Student: The target is a chemokine interleukin-8-like domain-containing protein from Otophysi.

Target sequence: MSTAAAALLLFTAVFWGKTEAFSDDALDCCLSTSGQLVPRHIVVSYMVQSQDTGCSLSATVFITRKGKRLCSPPPEHKAYPWVAKLIAHLEKLQEKQHNKRQ

Starting binder: MEDLYEDIYLFLYEYSSEDSQLFVEVFDDEETFSPRAFRILRRFYRRYRHQSPEFRRALRELYRRYRRRYLS

In silico complex, binder last:
Amino acid sequence: MSTAAAALLLFTAVFWGKTEAFSDDALDCCLSTSGQLVPRHIVVSYMVQSQDTGCSLSATVFITRKGKRLCSPPPEHKAYPWVAKLIAHLEKLQEKQHNKRQ
Amino acid sequence: MEDLYEDIYLFLYEYSSEDSQLFVEVFDDEETFSPRAFRILRRFYRRYRHQSPEFRRALRELYRRYRRRYLS
Repeated sequence: MSTAAAALLLFTAVFWGKTEAFSDDALDCCLSTSGQLVPRHIVVSYMVQSQDTGCSLSATVFITRKGKRLCSPPPEHKAYPWVAKLIAHLEKLQEKQHNKRQ
Repeated sequence: MEDLYEDIYLFLYEYSSEDSQLFVEVFDDEETFSPRAFRILRRFYRRYRHQSPEFRRALRELYRRYRRRYLS
């Protein structure tokens, strides 16, 4: 049962590329999500994907300190309210980090 | 420190959602050192030692750091 899910999860597409400006976002879509809780202290940023951003699946991509991408459910998913909470936390951190970095 | 935590979490994320959640629950609260935390680290070591030498090493280092805090 989990074999197909694991195979699909084998990685989200090639990446959001850090290469050219926009192709990064367009090519690095999560193909599935995991409901595993993501600890807030290892995450530095996030992105929300959906059909509006060119991805077939709605999901939240959390970016870790080591650059890993974790595919989580979208923030409106009722079974995973922690996702929206983590997004809110990251938005507050991003405001503070923007001040400190520059 | 955070690198060790992240390495362990990411490994468990790939292998077992139950174990990754258990790891987060026990180690995410700035937890005070506890015998339960050590039992869980030891369990992860036994369960996954064949999967990754890096994971074994990360678990041993985390165990050592908790042990030092407990003894101080």

Tutor: Every structure and binding outcome here is a computed prediction, not a laboratory measurement.

Student: Judge the binder variant with Tyr5His and Tyr13Asn: does predicted binding drop?

Tutor: Yes, sharply, and the starting design remains the incumbent. In its first helix, Tyr5 rests against the target's Pro39, His41 and Ile42, while Tyr13 covers the target's Ser34, Gln36 and Leu70. The variant cannot be placed reliably. Smaller, polar side chains probably cover these patches poorly, though either change could be responsible.

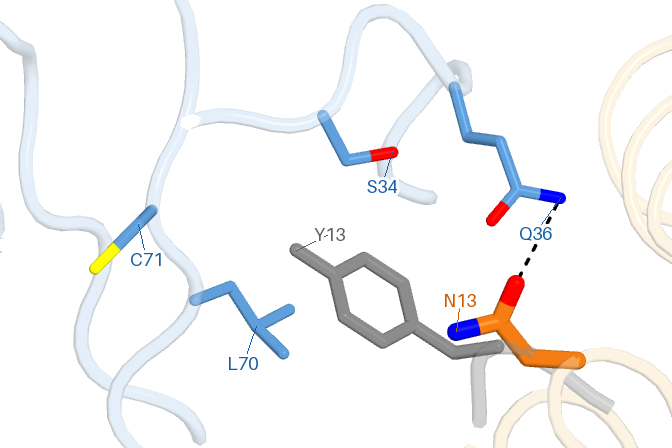
Tyr13Asn near target Ser34, Gln36 and Leu70, with the old side chain gray, the new one orange and target residues blue. These views use one predicted model apiece and draw its polar contacts as dashes; the description keeps to bonds found in a majority of the models.

Student: With Glu2Gln and Asp28Gly, is the binder expected to hold on as well as before?

Tutor: Yes, about as well, so the incumbent stays. Binder Glu2 and Asp28 both hydrogen-bond to target His41. Gln2 bonds to target Arg65 instead, and Gly28 only grazes His41, suggesting that those bonds to the histidine are dispensable.

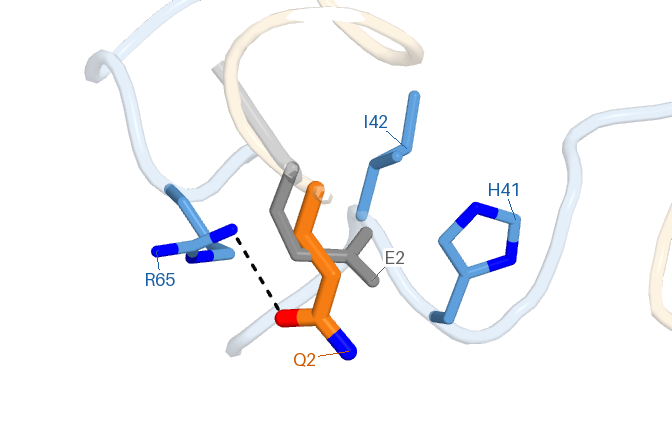
Glu2Gln beside target His41, Ile42 and Arg65.

Student: True or false: Glu2Leu with Tyr9Phe costs some predicted binding.

Tutor: False; it is roughly retained, and neither change is kept. Binder Leu2 lies against target His41 and Arg65, giving up the bond to His41. Phe9 still meets target Pro39 and Ile42 but, lacking a hydroxyl, loses the hydrogen bond to the target's Leu37 backbone. The ring may be what matters, or a new salt bridge from binder Asp3 to Arg65 may compensate.

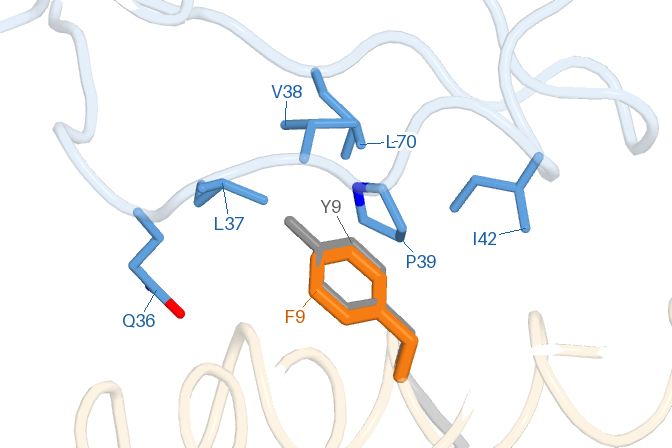
Tyr9Phe among target Leu37, Pro39 and Ile42.

Student: Judge Tyr15Arg with Glu30Pro: does modelled binding fall?

Tutor: No, it holds about steady, and the incumbent stands. Neither binder position makes lasting contact with the target before or after, which probably explains why such different chemistry is tolerated.

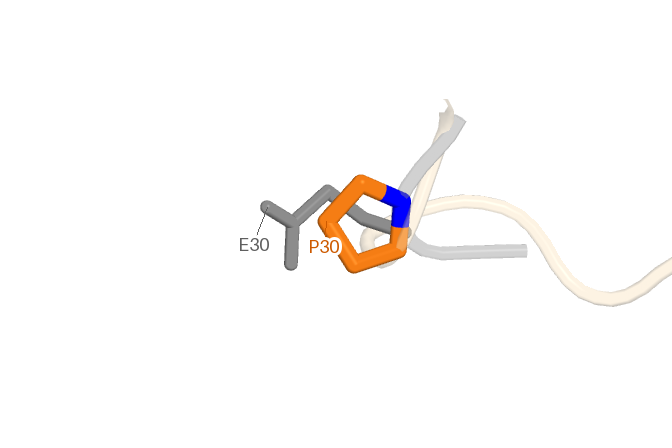
Glu30Pro, with no target residue near enough to draw.

Student: Does the variant with Ser17Ala and Asp28Ile keep its predicted hold?

Tutor: No, it holds on less well and is set aside. Ala17 touches target Gln36, as the serine does. Ile28 trades a hydrogen bond to target His41 for nonpolar contact with His41 and Pro39, while binder Tyr5 loses its contacts with those residues and target Ile42. The new packing may come at its neighbor's expense.

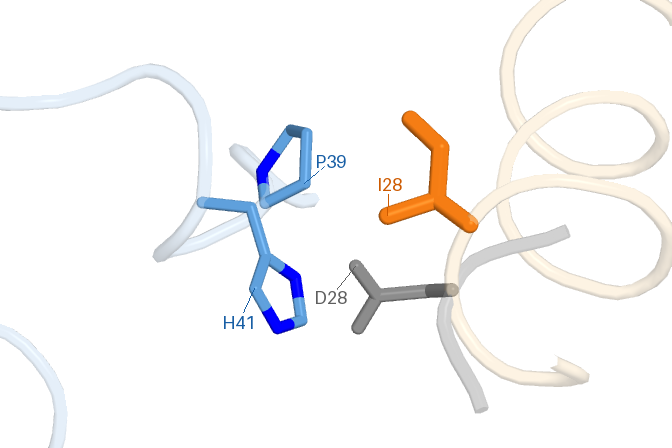
Asp28Ile beside target Pro39 and His41.

Student: True or false: Tyr13Ser with Asp28Ser weakens computed binding.

Tutor: True, much is lost, and no dependable bound arrangement emerges. The incumbent stays. Serine cannot span the target surface from Ser34 to Leu70 as binder Tyr13 does. Since position 28 tolerates glycine in another variant, and both variants lacking Tyr13 fare badly, the missing ring is the likelier cause.

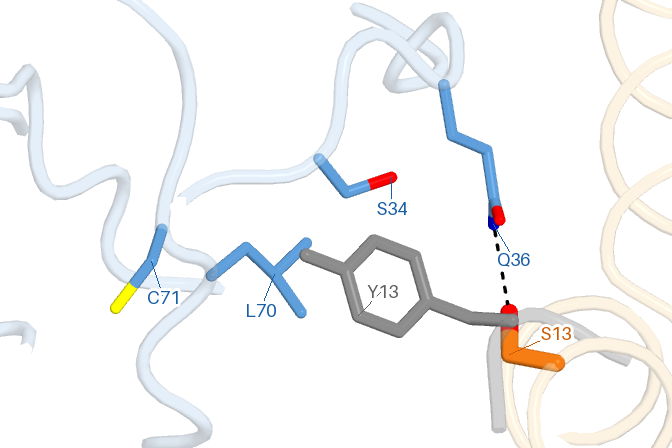
Tyr13Ser near target Ser34, Gln36 and Leu70.

Student: Consider Glu2Ala with Ser20Ala: does predicted binding drop?

Tutor: Yes, it drops, so neither is adopted. Ala2 still touches target Arg65 but cannot bond to His41, and Ala20 loses the serine's hydrogen bond to target Gln36. Binder Tyr13 also loses its backbone bond to Gln36 and its contact with target Leu70. A new salt bridge from binder Asp28 to target Arg40 apparently cannot offset this loosening.

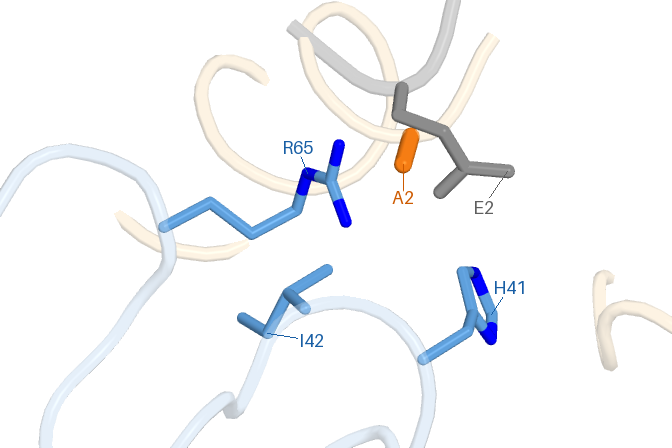
Glu2Ala beside target His41, Ile42 and Arg65.

Student: With Gln21Asn and Phe27Leu, does the modelled binder hold on as well?

Tutor: Yes, and even better, making this the new incumbent. In the second helix, Gln21 only brushes the target, whereas the shorter Asn21 nestles against target Leu37 and hydrogen-bonds to its backbone. Leu27 reaches target Pro39 and His41, where Phe27 has no stable contact. Binder Asp28 gains a salt bridge to target Arg40, and binder Glu6 engages target Thr64 and Arg65 further, though binder Tyr5 and Leu10 lose some packing. The smaller side chains may fit this loop better, but their contributions cannot be separated here.

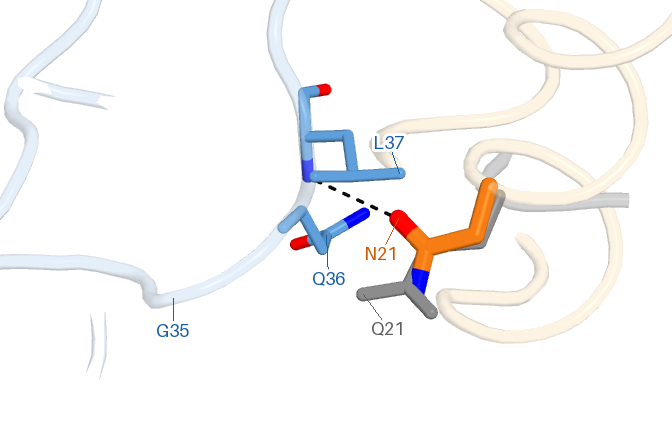
Gln21Asn beside target Gly35, Gln36 and Leu37.

Student: True or false: adding Glu2Arg and Tyr15Arg costs predicted binding.

Tutor: False; it gains, and both changes join the incumbent. Arg2 lies against target Arg65 just as Glu2 does, and binder position 15 still has no lasting contact with the target. The contacts do not explain the gain.

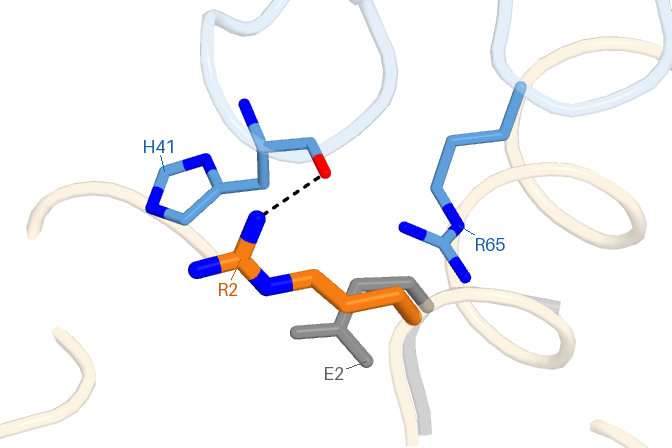
Glu2Arg beside target His41 and Arg65.

Student: Judge Glu6Ala with Val24Ala: does computed binding fall?

Tutor: Yes, steeply, and the incumbent stays. Binder Glu6 lies against target Ile42, Thr64 and Lys66, hydrogen-bonding to Thr64 and the backbone of Arg65 and Lys66. A carboxylate suits a loop offering hydroxyl and backbone donors. Ala6 makes none of these bonds, while Ala24 still touches target Leu37 and Pro39. The lost network is the likelier cause, and new salt bridges elsewhere do not rescue the variant.

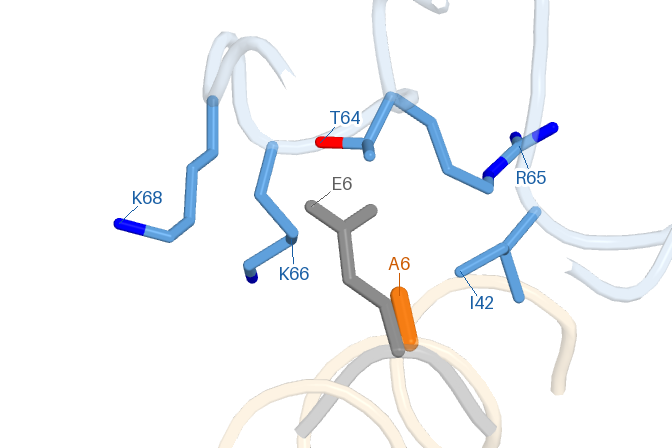
Glu6Ala among target Ile42, Thr64, Arg65 and Lys66.

Student: Is the variant with Asp3Lys and Asn21Ala expected to hold on as well?

Tutor: No, far less well, and it is discarded. Ala21 gives up both the packing and the backbone bond at target Leu37. Lys3 meanwhile sits against target Lys66, bringing like charges together where the aspartate hardly makes contact. Either could hurt.

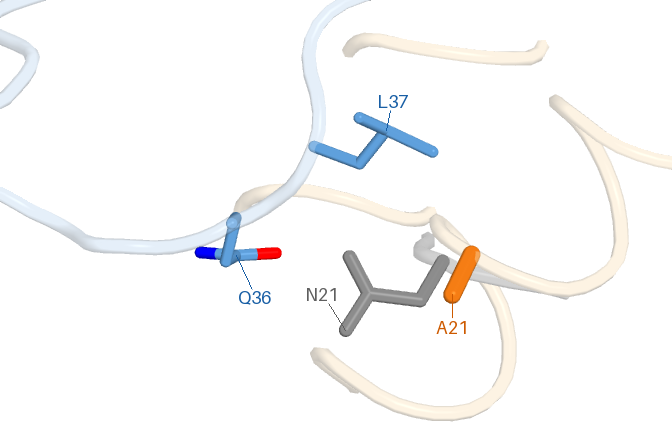
Asn21Ala beside target Gln36 and Leu37.

Student: True or false: Glu6Arg with Asp28Ala sacrifices modelled binding.

Tutor: True, a great deal, so the incumbent stands. The variant has no trustworthy placement, leaving only inference. Arg6 would put a long, positive side chain into the glutamate's site beside target Arg65 and Lys66, and Ala28 cannot form the salt bridge to target Arg40.

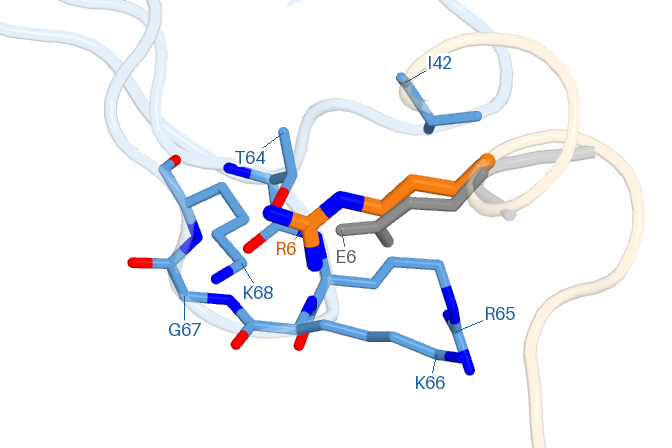
Glu6Arg, overlaid on the incumbent's pose, near target Thr64, Arg65 and Lys66.

Student: Take Arg2Ala with Tyr9Trp: does predicted binding drop?

Tutor: Yes, by a lot, and neither is kept. Ala2 still meets target Arg65. Trp9 preserves the tyrosine's contacts and adds target Val38 and Leu70. However, binder Tyr13 loses Leu70 and its backbone bond to target Gln36, and binder Leu27 loses its backbone bond to target His41. The larger ring may crowd its neighbors, although losing Arg2 could also matter.

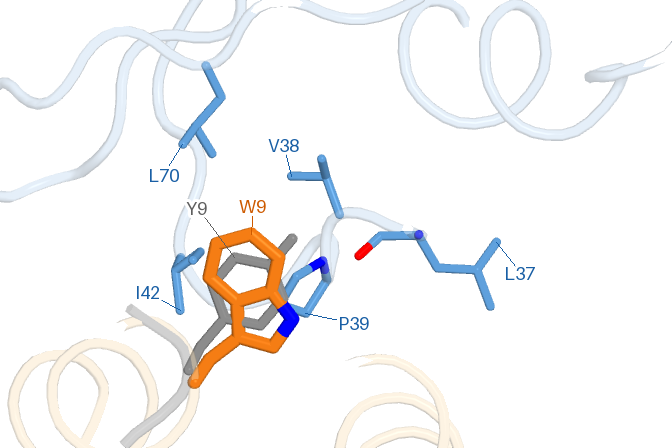
Tyr9Trp among target Val38, Pro39, Ile42 and Leu70.

Student: With Leu27Phe and Asp28Asn, is the computed hold as good as before?

Tutor: No, it is weaker, and the incumbent stays. Restoring Phe27 forfeits the leucine's contacts with target Pro39 and His41, while neutral Asn28 loses the salt bridge to target Arg40. Binder Tyr5 regains target Pro39 and Ile42, apparently without making up the difference.

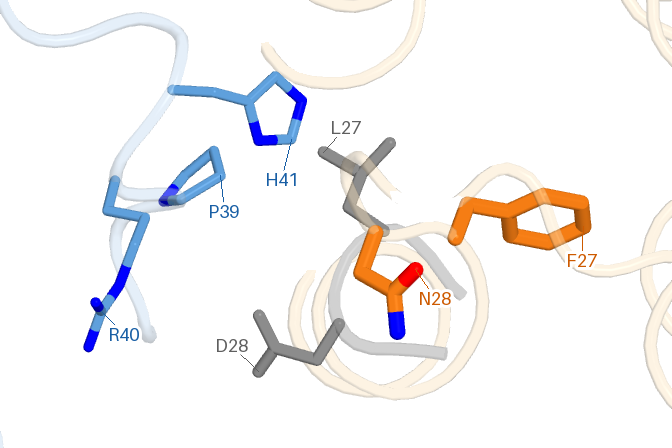
Leu27Phe and Asp28Asn beside target Pro39, Arg40 and His41.

Student: True or false: Glu6Asn with Ser17Asn costs predicted binding.

Tutor: True, the loss is large, and both are dropped. Asn6 keeps the hydrogen bond to target Thr64 but misses the backbone of Arg65 and Lys66, perhaps because it is shorter than glutamate. Asn17 adds a hydrogen bond to target Gln36, which does not save the variant.

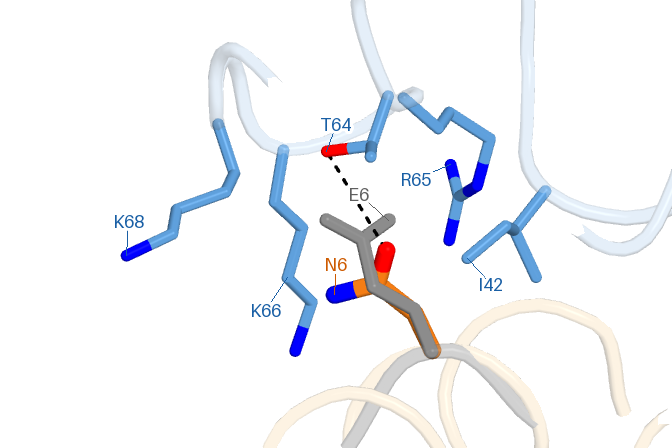
Glu6Asn among target Ile42, Thr64, Arg65 and Lys66.

Student: Judge Asn21Trp with Asp28Trp: does modelled binding decline?

Tutor: Yes, severely, with no credible bound position, so the incumbent remains. Bulky rings replace the amide that bonds to target Leu37 and the acid that pairs with target Arg40. Lost polar contacts and crowding are both plausible causes.

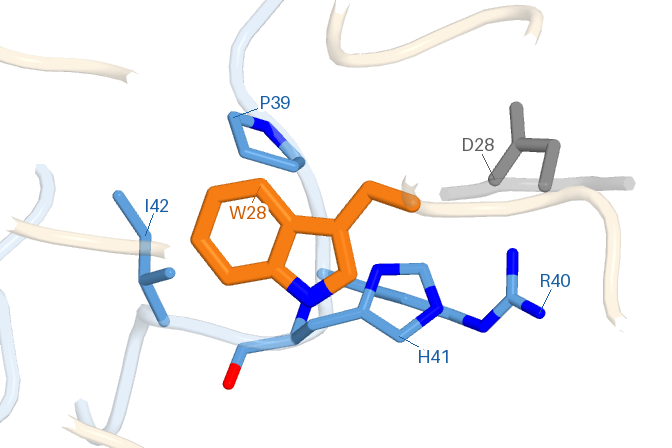
Asp28Trp, overlaid on the incumbent's pose, near target Pro39, Arg40 and His41.

Student: Does the variant with Glu6Tyr and Ser20His keep its predicted grip?

Tutor: No, it holds on much less well and is rejected. Its placement is too uncertain to read contacts from. The rings may disrupt the bonds from binder Glu6 to the target around Thr64 and from binder Ser20 to target Gln36.

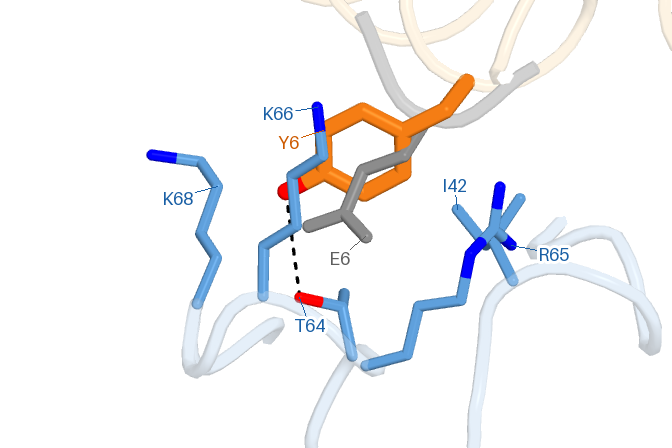
Glu6Tyr near target Ile42, Thr64, Arg65 and Lys66.

Student: True or false: Arg2Lys with Glu6His costs computed binding.

Tutor: False; it is about retained, though the incumbent is not displaced. Lys2 preserves the positive charge and the contact with target Arg65. His6 loses the backbone bonds but hydrogen-bonds to target Thr64 and fits against Ile42, Thr64, Arg65 and Lys66. Binder Asp3 gains a salt bridge to Arg65, but it also does so in the poorly faring Ala6 and Asn6 variants. Histidine's fuller packing is therefore a likelier compensation, and a negative charge at position 6 seems not to be essential.

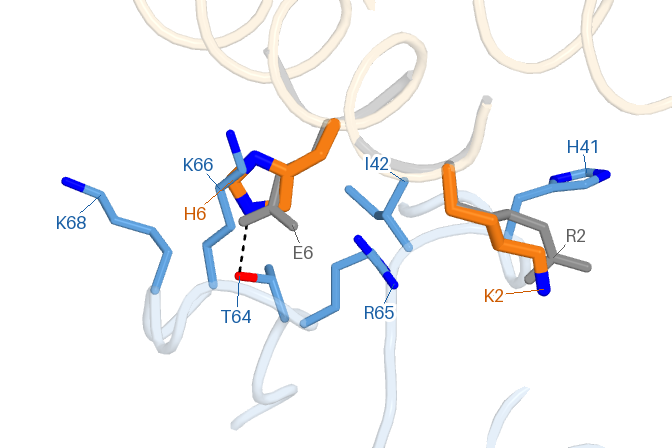
Glu6His and Arg2Lys near target His41, Ile42, Thor64, Arg65 and Lys66.

Student: Which design comes out best overall?

Tutor: The incumbent carrying Glu2Arg, Tyr15Arg, Gln21Asn and Phe27Leu. It is predicted to bind far better than the start, with a confidently modelled interface.

Final binder: MRDLYEDIYLFLYERSSEDSNLFVEVLDDEETFSPRAFRILRRFYRRYRHQSPEFRRALRELYRRYRRRYLS

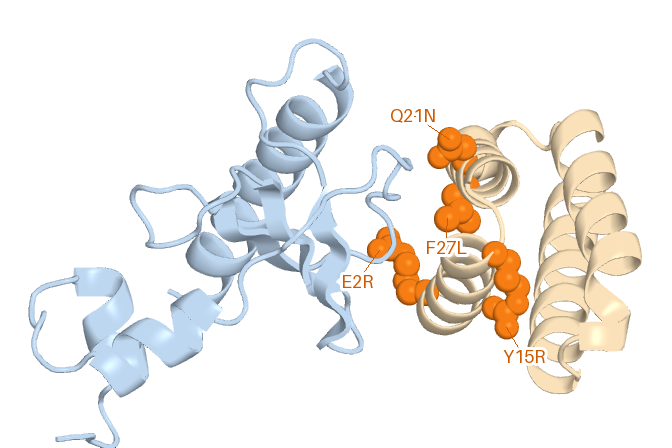
The whole final complex, with the target pale blue, the binder pale orange and side chains that differ from the start as orange spheres.

Student: What does this target want from a binder?

Tutor: The predictions favor two helices lying along the target's loop from Gln36 to Ile42, with the first also reaching the stretch from Thr64 to Leu70. Because the changes come in pairs, preferences at single positions remain inferences.

On the binder's first helix, position 6 favors a side chain that both bonds to target Thr64 and fills the space beside it: glutamate, or histidine when paired with Lys2. Position 9 suits a tyrosine-sized ring over target Pro39 and Ile42, and position 13 a tyrosine across target Gln36 and Leu70. Binder Asp7 pairs with target Lys66 and binder Leu10 touches target Lys68, though no variant tests either. Arg2 and Arg15 are favored together, for unclear reasons.

On the second helix, the predictions favor compact polar side chains, with Ser20 bonding to target Gln36 and Asn21 to the target's Leu37 backbone. Further along, they favor aliphatic Val24 and Leu27 around target Pro39, and acidic Asp28 facing target Arg40.

They argue against shrinking binder Tyr13, putting tryptophan at 9, 21 or 28, stripping the polar groups from 20 or 21, and placing alanine, asparagine, arginine or tyrosine at 6. A new contact appears to be worth little when it displaces those its neighbors already make.